A tyrosine on one strand of glutaredoxin sat in the middle of the site studied here, offering a binder both an aromatic ring to lean on and a backbone to hydrogen-bond with. The binder was a nanobody of 113 residues. All structures and binding outcomes below were estimated by computation, and none was measured.

Target, glutaredoxin: MKVEIYGIPENVHKCYGCIEAQKLLKEKGIEYVFYPVLKEAKNDLGFEYDRPRIQELAKRARQRSLAFQYPRIFVDEKLIGGYLQLKQLIGD

Starting nanobody: QVQLQESGGGLVQPGGSLRLSCAASGTLSDINAVGWYRQAPGKERELVASILGEPNLRYAESVEGRFTISRDNVKNTLYLQMNSLKPEDTAMYYCRDYLYDSWGQGTQVTVSS

Modelled complex:
Amino acid sequence: MKVEIYGIPENVHKCYGCIEAQKLLKEKGIEYVFYPVLKEAKNDLGFEYDRPRIQELAKRARQRSLAFQYPRIFVDEKLIGGYLQLKQLIGD
Amino acid sequence: QVQLQESGGGLVQPGGSLRLSCAASGTLSDINAVGWYRQAPGKERELVASILGEPNLRYAESVEGRFTISRDNVKNTLYLQMNSLKPEDTAMYYCRDYLYDSWGQGTQVTVSS
């Protein structure tokens, strides 16, 4: 199975679903790719958006707006949702 | 794209309170970082307060304890509650959405001397 996570890196902002999804996949021995949608930046906010990556996500999710809840998880190229959906798919 | 519209500015006495509102035309998500900036005549625009989520609240030192930023994602509205206002708070106040890199047109706050 091929797993891809669009998410928020821990060094920018704590995203419970992003952390728990990665933890679950590691516990199950499932390889995944993590695509950060934010990065640290030297500005008032302390971060900036990876807009090309968010636009890519919007195309893959067939969503016109760029406003997502995170994580967004793809399994075998299909959007399954977030952490709860991953847990339903591969959890005990 | 999101369009932002500020309201709630006006003339107030020192020690008074105002609540600024910023209405967004689009849906805001949990990762939409939003904030309030202000610009006094002859000064650079400065960050007053920003919010991404509960742990990512930021305030300028000059307003901490007096101003409160909040948001209502159902109404797509950002708020700035301003208490204990001082003449130094006189400025044009702008809201900003960082995801779409959008600014409002501003609302004037004047604290009378």
């Amino acid at each position: 199975m091929k797993v891809e996570i669009y998410g928020i890196p821990e060094n920018v902002h704590k995203c419970y679903g992003c952390i728990e999804a990665q933890k679950l996949l590691k516990e199950k021995g499932i390889e995944y790719v993590f695509y950060p949608v934010l990065k640290e930046a030297k500005n008032d906010l302390g971060f900036e958006y990876d807009r090309p990556r968010i636009q890519e996500l919007a195309k893959r999710a067939r969503q016109r707006s760029l406003a997502f809840q995170y994580p967004r998880i793809f399994v075998d190229e299909k959007l399954i949702g977030g952490y709860l959906q991953l847990k339903q798919l591969i959890g005990d | 794209q999101v369009q932002l519209q500020e309201s709630g500015g006006g003339l107030v006495q020192p020690g008074g309170s105002l609540r600024l509102s910023c209405a967004a035309s689009g849906t805001l998500s949990d990762i939409n970082a939003v904030g309030w900036y202000r610009q006094a005549p002859g000064k650079e625009r400065e960050l007053v307060a920003s919010i991404l989520g509960e742990p990512n609240l930021r305030y300028a030192e000059s307003v901490e304890g007096r101003f409160t930023i909040s948001r209502d994602n159902v109404k797509n509205t950002l708020y700035l509650q301003m208490n204990s206002l001082k003449p130094e708070d006189t400025a044009m106040y702008y809201c900003r959405d960082y995801l779409y890199d959008s600014w409002g047109q501003g609302t004037q706050v004047t604290v009378s001397s």

Numbering runs sequentially along each chain and follows no antibody scheme. The central tyrosine was target Tyr49, with Phe47 and the Asp44–Leu45 loop on one side and Arg51 and the loop from Ser65 to Tyr70 on the other. The nanobody's CDR1 reached across the middle, CDR2 met target His13, Phe47 and Leu45, and CDR3 lay against Leu45, Tyr49 and Arg51. Each step changed the best nanobody so far, called the reference, which was replaced only when a variant outranked it.

## Step 1: L99T

Applied to the starting design, L99T was predicted to disfavor binding. Binder Leu99, in CDR3, had rested on target Tyr49 while its backbone hydrogen-bonded to Arg51. The threonine variant gave no reliable pose, so its contacts could not be read, though a short polar side chain was plausibly a poorer cover for the ring. Leucine stayed.

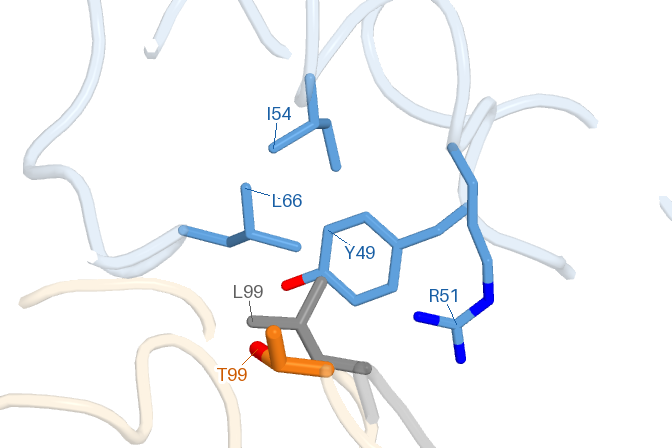
L99T near target Tyr49, Arg51, Ile54 and Leu66, with the old side chain gray, the new one orange and target residues blue. Here and below, any dashes link polar atoms that lie close in one sampled model; a bond that most other predictions lack is treated as absent in the text.

## Step 2: L52D

For L52D, the predicted binding was about unchanged. In CDR2, leucine had lain against target His13 and Phe47, which aspartate only grazed. The nanobody also shifted: its Ile31 let go of target Ile8 and Tyr49, while its Ala33 and Tyr98 settled onto Tyr49. That rearrangement may have made up for the lost nonpolar contact. The reference stood.

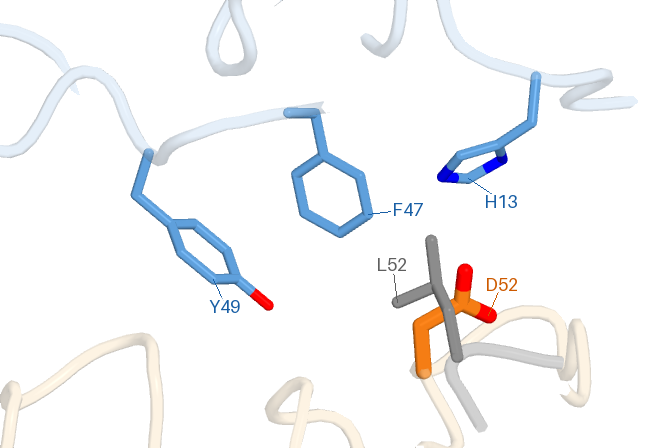
L52D with target His13, Phe47 and Tyr49.

## Step 3: N32F and N56Y

The variant with N32F and N56Y was judged inconsequential for predicted binding. CDR1 position 32 stayed peripheral. In CDR2, Tyr56 exchanged asparagine's hydrogen bond to target His13 for one to the Val12 backbone, and lay against Val12, Gly46 and Phe47. Binder Asp30 engaged the target's Phe68–Tyr70 stretch, but contacts with Leu45 and His13 were lost elsewhere. Gains and losses apparently cancelled, and neither change was kept.

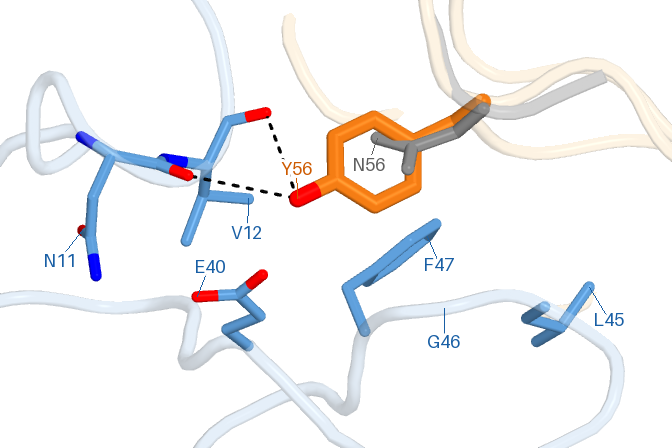
N56Y, with the old binder laid onto the new pose, near target Val12, Leu45, Gly46 and Phe47.

## Step 4: S29N, P55I, N56S and R58N

I read S29N, P55I, N56S and R58N together as a non-event for modelled binding. In CDR1, Asn29 stayed on target Ala67 and added a hydrogen bond to the Phe68 backbone. In CDR2, Ile55 touched target His13 as proline had, but Ser56 lost the bond to His13, and the shorter Asn58 lost arginine's bonds to the Asp44 and Leu45 backbone. New CDR3 contacts with target Tyr49 and Ser65 may have helped compensate. The set was dropped.

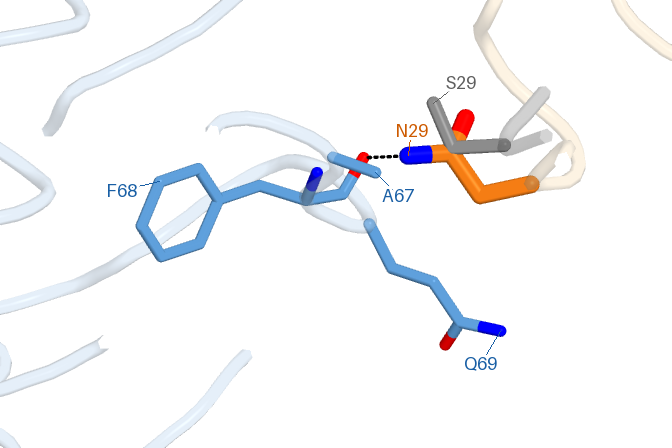
S29N beside target Ala67, Phe68 and Gln69.

## Step 5: Y100M

Against the reference, Y100M was computed to be binding-neutral. This CDR3 tyrosine had only brushed target Ser65, Leu66 and Ala67, and methionine found no lasting partner. With so little of the ring engaged, there was probably little to lose. Tyrosine remained.

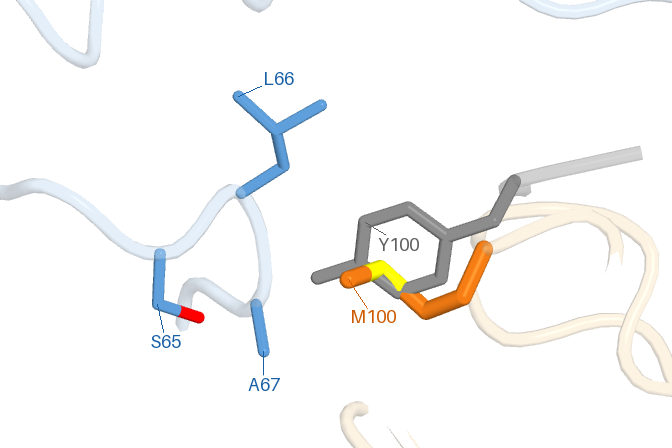
Y100M alongside target Ser65, Leu66 and Ala67.

## Step 6: P55T

With P55T, predicted binding increased. The local contacts did not explain it, since threonine touched target His13 less than the CDR2 proline had. The one addition was a hydrogen bond from binder Tyr100 to target Ser65, over at CDR3. Removing proline's backbone constraint may have let the nanobody seat differently. This variant became the reference.

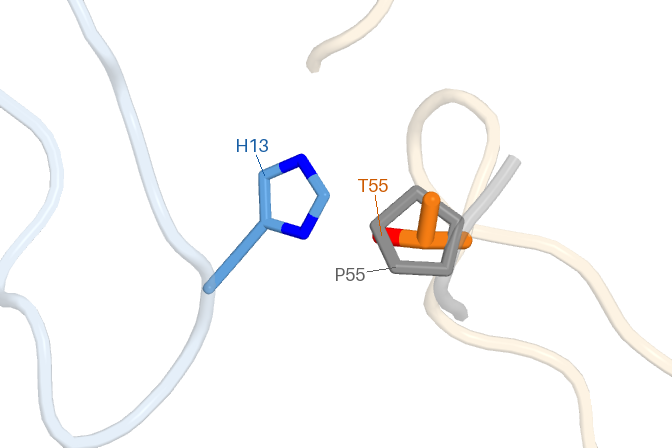
P55T next to target His13.

## Step 7: L52F

The computed verdict on L52F was beneficial. Phenylalanine kept leucine's contacts with target His13 and Phe47 and extended to Leu38, which binder Ile31 gave up. Binder Ile31 and Leu99 both gained target Ala67, although Ala33 and Asn56 each lost a contact. A broad, flat ring seemed to suit this patch of aromatic and aliphatic side chains, and Phe52 was carried forward.

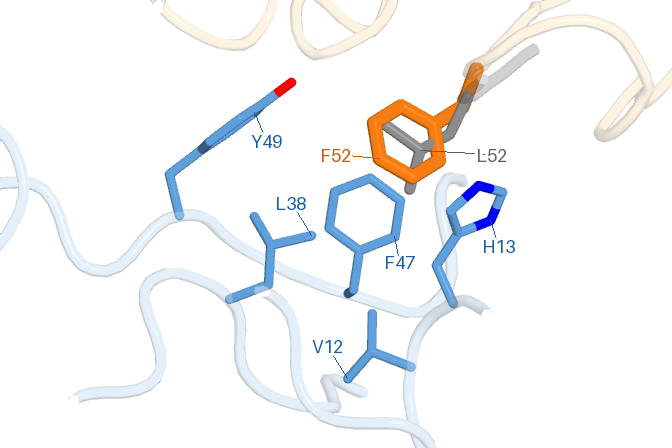
L52F among target Val12, His13, Leu38, Phe47 and Tyr49.

## Step 8: Y98E

As I saw it, Y98E was a loss for predicted binding. Glutamate at this CDR3 position kept tyrosine's contact with target Leu45 and its backbone bond to Arg51, and even added Tyr49, so no missing contact accounted for the result. More likely it was costly to replace a ring with a carboxylate against nonpolar surface, particularly as no salt bridge to Arg51 appeared. The change was discarded.

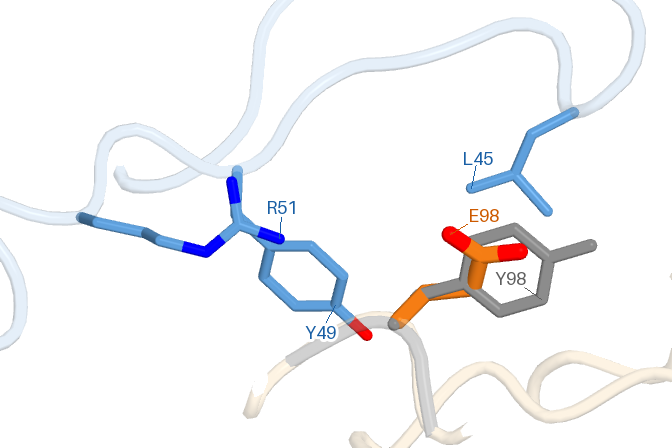
Y98E with target Leu45, Tyr49 and Arg51.

## Step 9: L99A

Introduced into the reference, L99A was expected to weaken binding. Binder Leu99 by now spanned target Tyr49, Leu66 and Ala67. Alanine retained Tyr49 and the backbone bond to Arg51 but fell short of the loop, and binder Ile31 and Tyr100 lost contacts with that loop too. A lone methyl group seemed too small to bridge strand and loop, and leucine was retained.

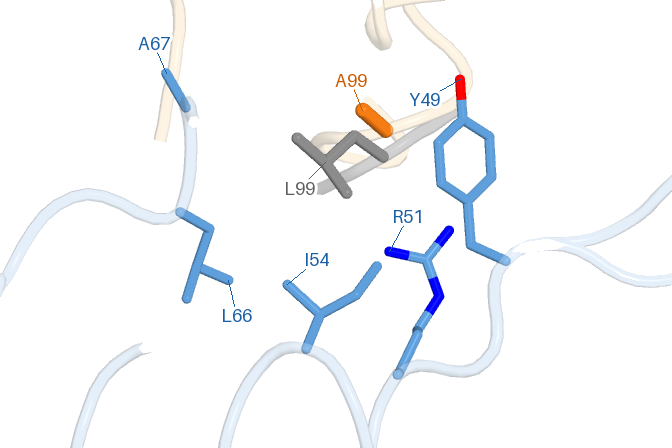
L99A near target Tyr49, Arg51, Ile54, Leu66 and Ala67.

## Step 10: S29M and R58K

For S29M with R58K, modelled binding went up. The contacts offered no clear reason. Met29 held nothing steadily where serine had grazed target Ala67, and Lys58 stayed against target Leu45 without arginine's backbone hydrogen bonds. Binder Ala33, Tyr37 and Phe52 gained target Phe47, Asp44 and Ile8 respectively, while binder Ile31 lost its hold on Ile8, Tyr49 and Tyr70. Neither change could be credited alone, and both entered the reference.

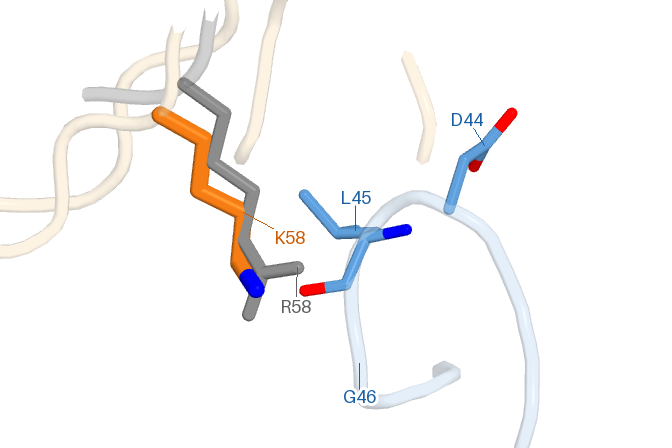
R58K beside target Asp44, Leu45 and Gly46.

## Step 11: A33K and N56A

The pairing of A33K and N56A was assessed as severely detrimental to predicted binding. Binder Ala33, in CDR1, had sat close against target Phe47 and Tyr49, with a backbone bond to the latter, whereas Asn56 had only skimmed Val12, His13 and Phe47. The variant could not be placed with confidence. I suspected the long, charged lysine in so snug a spot, but the two changes were not separated. Both were rejected.

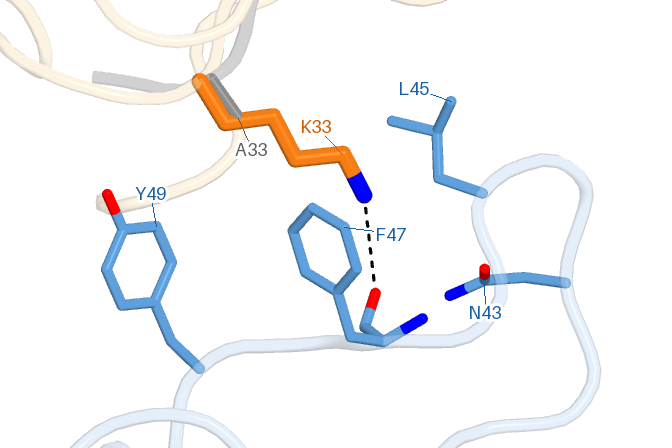
A33K near target Asn43, Leu45, Phe47 and Tyr49.

## Step 12: F52S

To my eye, F52S was a large loss for computed binding. The binder's ring had tied together target Ile8, His13, Leu38 and Phe47, and serine reached only Phe47. Binder Ile31 also left target Ala67. Aspartate had been tolerated here, but that was in place of the less engaged leucine and with a shifted pose. Giving up phenylalanine probably left a much larger gap, and Phe52 stayed.

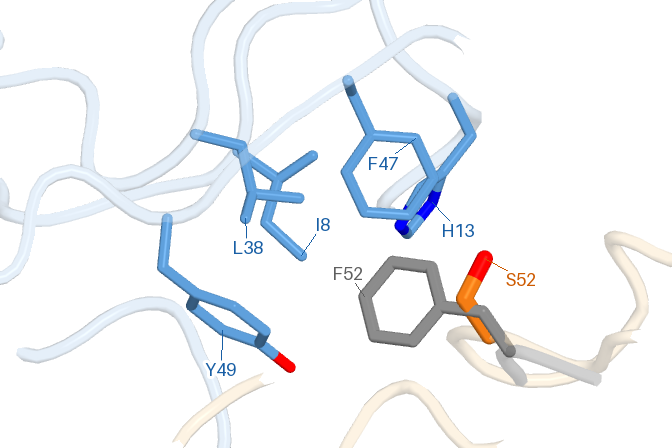
F52S with target Ile8, His13, Leu38, Phe47 and Tyr49.

## Step 13: Y98W

Made on the reference, Y98W was predicted to favor binding. Tryptophan had the same partners as the tyrosine it replaced, lying on target Leu45 and Tyr49 with a backbone bond to Arg51, and binder Ala33 came back onto Leu45. The larger indole presumably covered the same nonpolar surface more fully, which fitted the poorer showing of glutamate here. Trp98 was adopted.

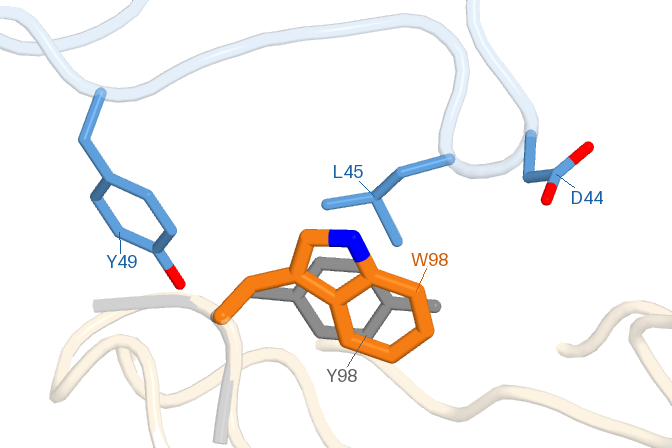
Y98W beside target Asp44, Leu45 and Tyr49.

## Step 14: S50D, W98S, L99H and Y100F

Under S50D, W98S, L99H and Y100F together, predicted binding fell steeply. Ser98 kept the backbone bond to target Arg51 but none of tryptophan's contact with Leu45 and Tyr49. His99 held target Tyr49 and Leu66 but not Ala67, and Phe100 remained marginal. In CDR2, Asp50 moved onto target Leu45, bringing an acid near Asp44, which framework Tyr37 released. Loss of the indole was a likely contributor, though it was not isolated. None of these changes was kept.

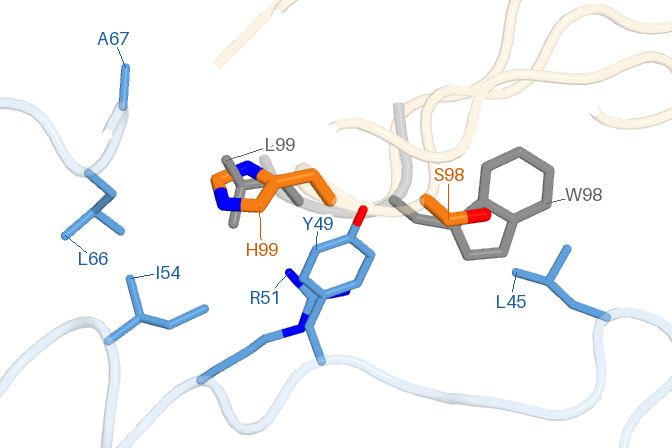
L99H and W98S near target Leu45, Tyr49, Arg51, Leu66 and Ala67.

## Step 15: A33F

The A33F variant came out as strongly detrimental in the predictions of binding. Phenylalanine kept the backbone bond to target Tyr49 and touched more than alanine had, adding Phe47 and Tyr49 to Leu45. However, binder Phe52 lost target Leu38 and Phe47, and new contacts at His13 and Ser65 evidently did not compensate. The added ring appeared to crowd out a better-placed one. As with lysine, the result suggested little room at position 33, and alanine remained.

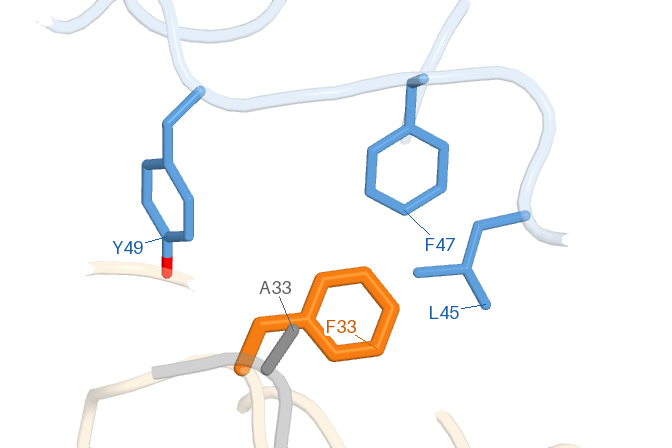
A33F against target Leu45, Phe47 and Tyr49.

## Step 16: S50G

I counted S50G as a loss for expected binding. This CDR2 serine had made only glancing contact with target Leu45, and glycine made no steady contact at all. Yet binder Ala33 also left Leu45, and binder Lys58 lost a bond it had been making to that residue's backbone. Glycine's flexibility may have loosened the surface supporting both. Serine was kept.

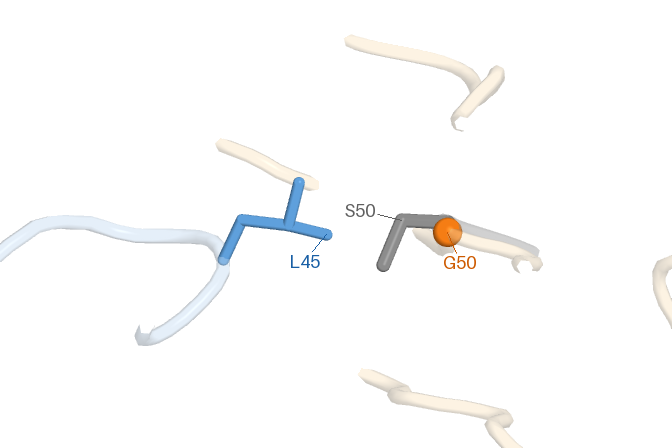
S50G next to target Leu45.

## Step 17: M29T, I31F, V34Q and N56R

Applied together, M29T, I31F, V34Q and N56R were computed to improve binding. Thr29 kept the contacts methionine had by then formed with target Ala67, Phe68 and Gln69, adding a hydrogen bond to the Phe68 backbone. Phe31 held target Ile8, Tyr49 and Tyr70 as isoleucine had, trading Ala67 for Gln69. Binder position 34 stayed off the interface.

Where Asn56 had scarcely met target His13, the long Arg56 lay along His13 and Phe47 and bonded to the backbones of Val12 and Leu45, the latter relinquished by binder Lys58. Arginine's reach and multiple donors suit exposed carbonyls, but credit belonged to the set, and all four changes entered the reference.

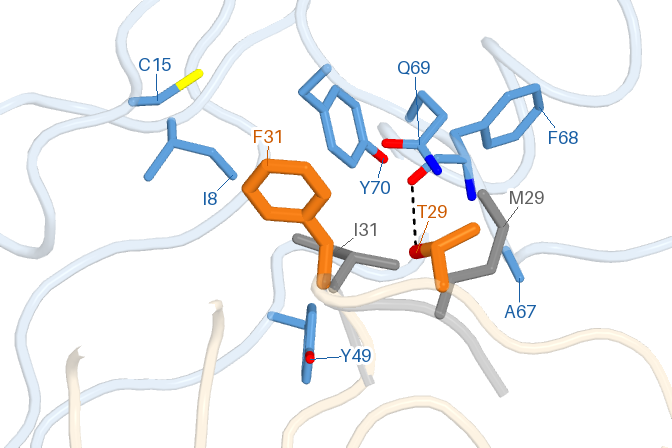
I31F and M29T with target Ile8, Tyr49, Ala67, Phe68, Gln69 and Tyr70.

## Step 18: L99Y

For L99Y, modelled binding decreased. Tyrosine kept leucine's contacts with target Tyr49, Leu66 and Arg51, exchanged Ala67 for Ile54, and added hydrogen bonds to Tyr70 and the Leu66 backbone. Binder Phe31 also reached target Cys15. These richer contacts did not explain the result. Perhaps fitting a rigid ring and burying its hydroxyl cost more than the bonds returned. Leucine stayed in place.

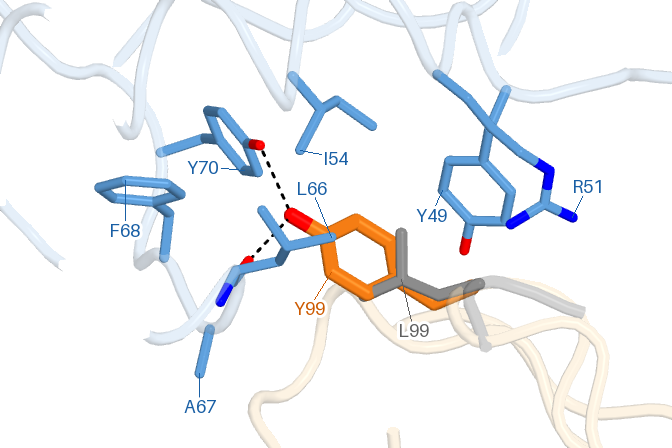
L99Y among target Tyr49, Arg51, Ile54, Leu66, Ala67 and Tyr70.

## Step 19: L28I, S50N, L99V and Y100L

The combination of L28I, S50N, L99V and Y100L made no real difference to predicted binding. Ile28 and Leu100 gave up contacts that had been faint anyway. Val99 still held target Tyr49, Leu66 and Arg51, though not Ala67. Asn50 leaned on target Leu45 and bonded to the Asp44 backbone, perhaps offsetting binder Phe52's loss of Ile8 and Arg56's loss of Val12. The reference was unchanged.

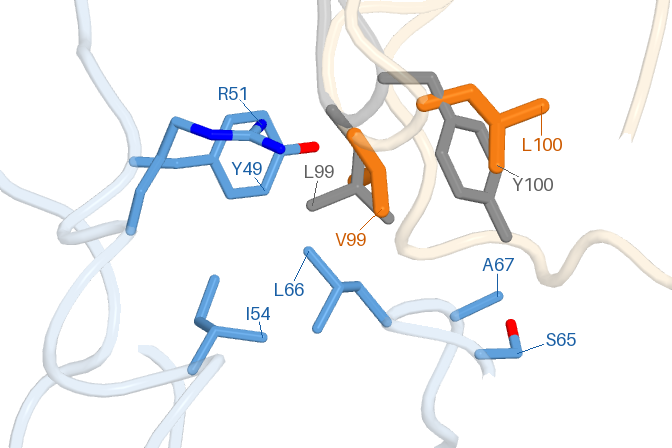
L99V and Y100L near target Tyr49, Arg51, Ser65, Leu66 and Ala67.

## The resulting design

The best design was the one from step 17, with a confidently modelled interface and far better predicted binding than the start. It carried S29T, I31F, V34Q, L52F, P55T, N56R, R58K and Y98W.

Final nanobody: QVQLQESGGGLVQPGGSLRLSCAASGTLTDFNAQGWYRQAPGKERELVASIFGETRLKYAESVEGRFTISRDNVKNTLYLQMNSLKPEDTAMYYCRDWLYDSWGQGTQVTVSS

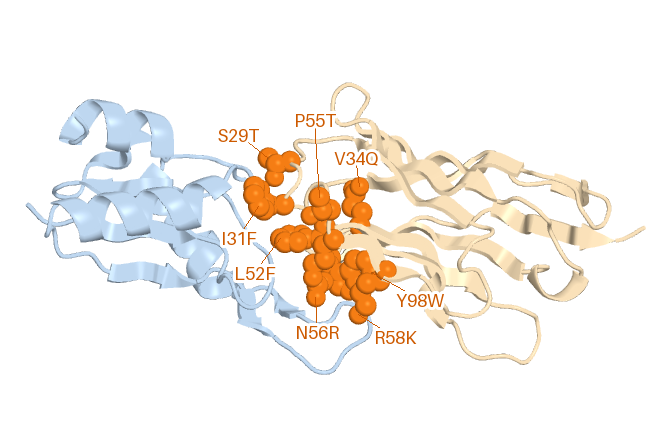
The whole final complex, with the target pale blue, the binder pale orange and side chains that differ from the start as orange spheres.

## What the target wanted

The predictions favored well-fitted nonpolar side chains around backbone hydrogen bonds, from binder positions 31 and 33 to target Tyr49 and from 98 and 99 to Arg51. The clearest preferences were phenylalanine at 52, over target Ile8, His13, Leu38 and Phe47, and tryptophan at 98, over Leu45 and Tyr49. Position 99 did best with a medium aliphatic residue, leucine, bridging target Tyr49 and the Leu66–Ala67 loop, and position 33 with a small alanine.

Around this core, the favored design used Thr29, Arg56 and Lys58 to reach the backbone of target loops, Phe31 to cover Ile8 and Tyr70, and framework Tyr37 and Leu47 to hold Asp44. None of these was tested alone. Thr55 helped predicted binding for unclear reasons, and position 100 mattered little.

The predictions argued against bulk at binder position 33, glycine at 50, serine in place of Phe52, an acid at 98, and alanine, threonine or tyrosine at 99. They also cautioned against judging a side chain by how much it touched, since extra contacts could come with poorer predicted binding, as when a new ring displaced a well-seated neighbor.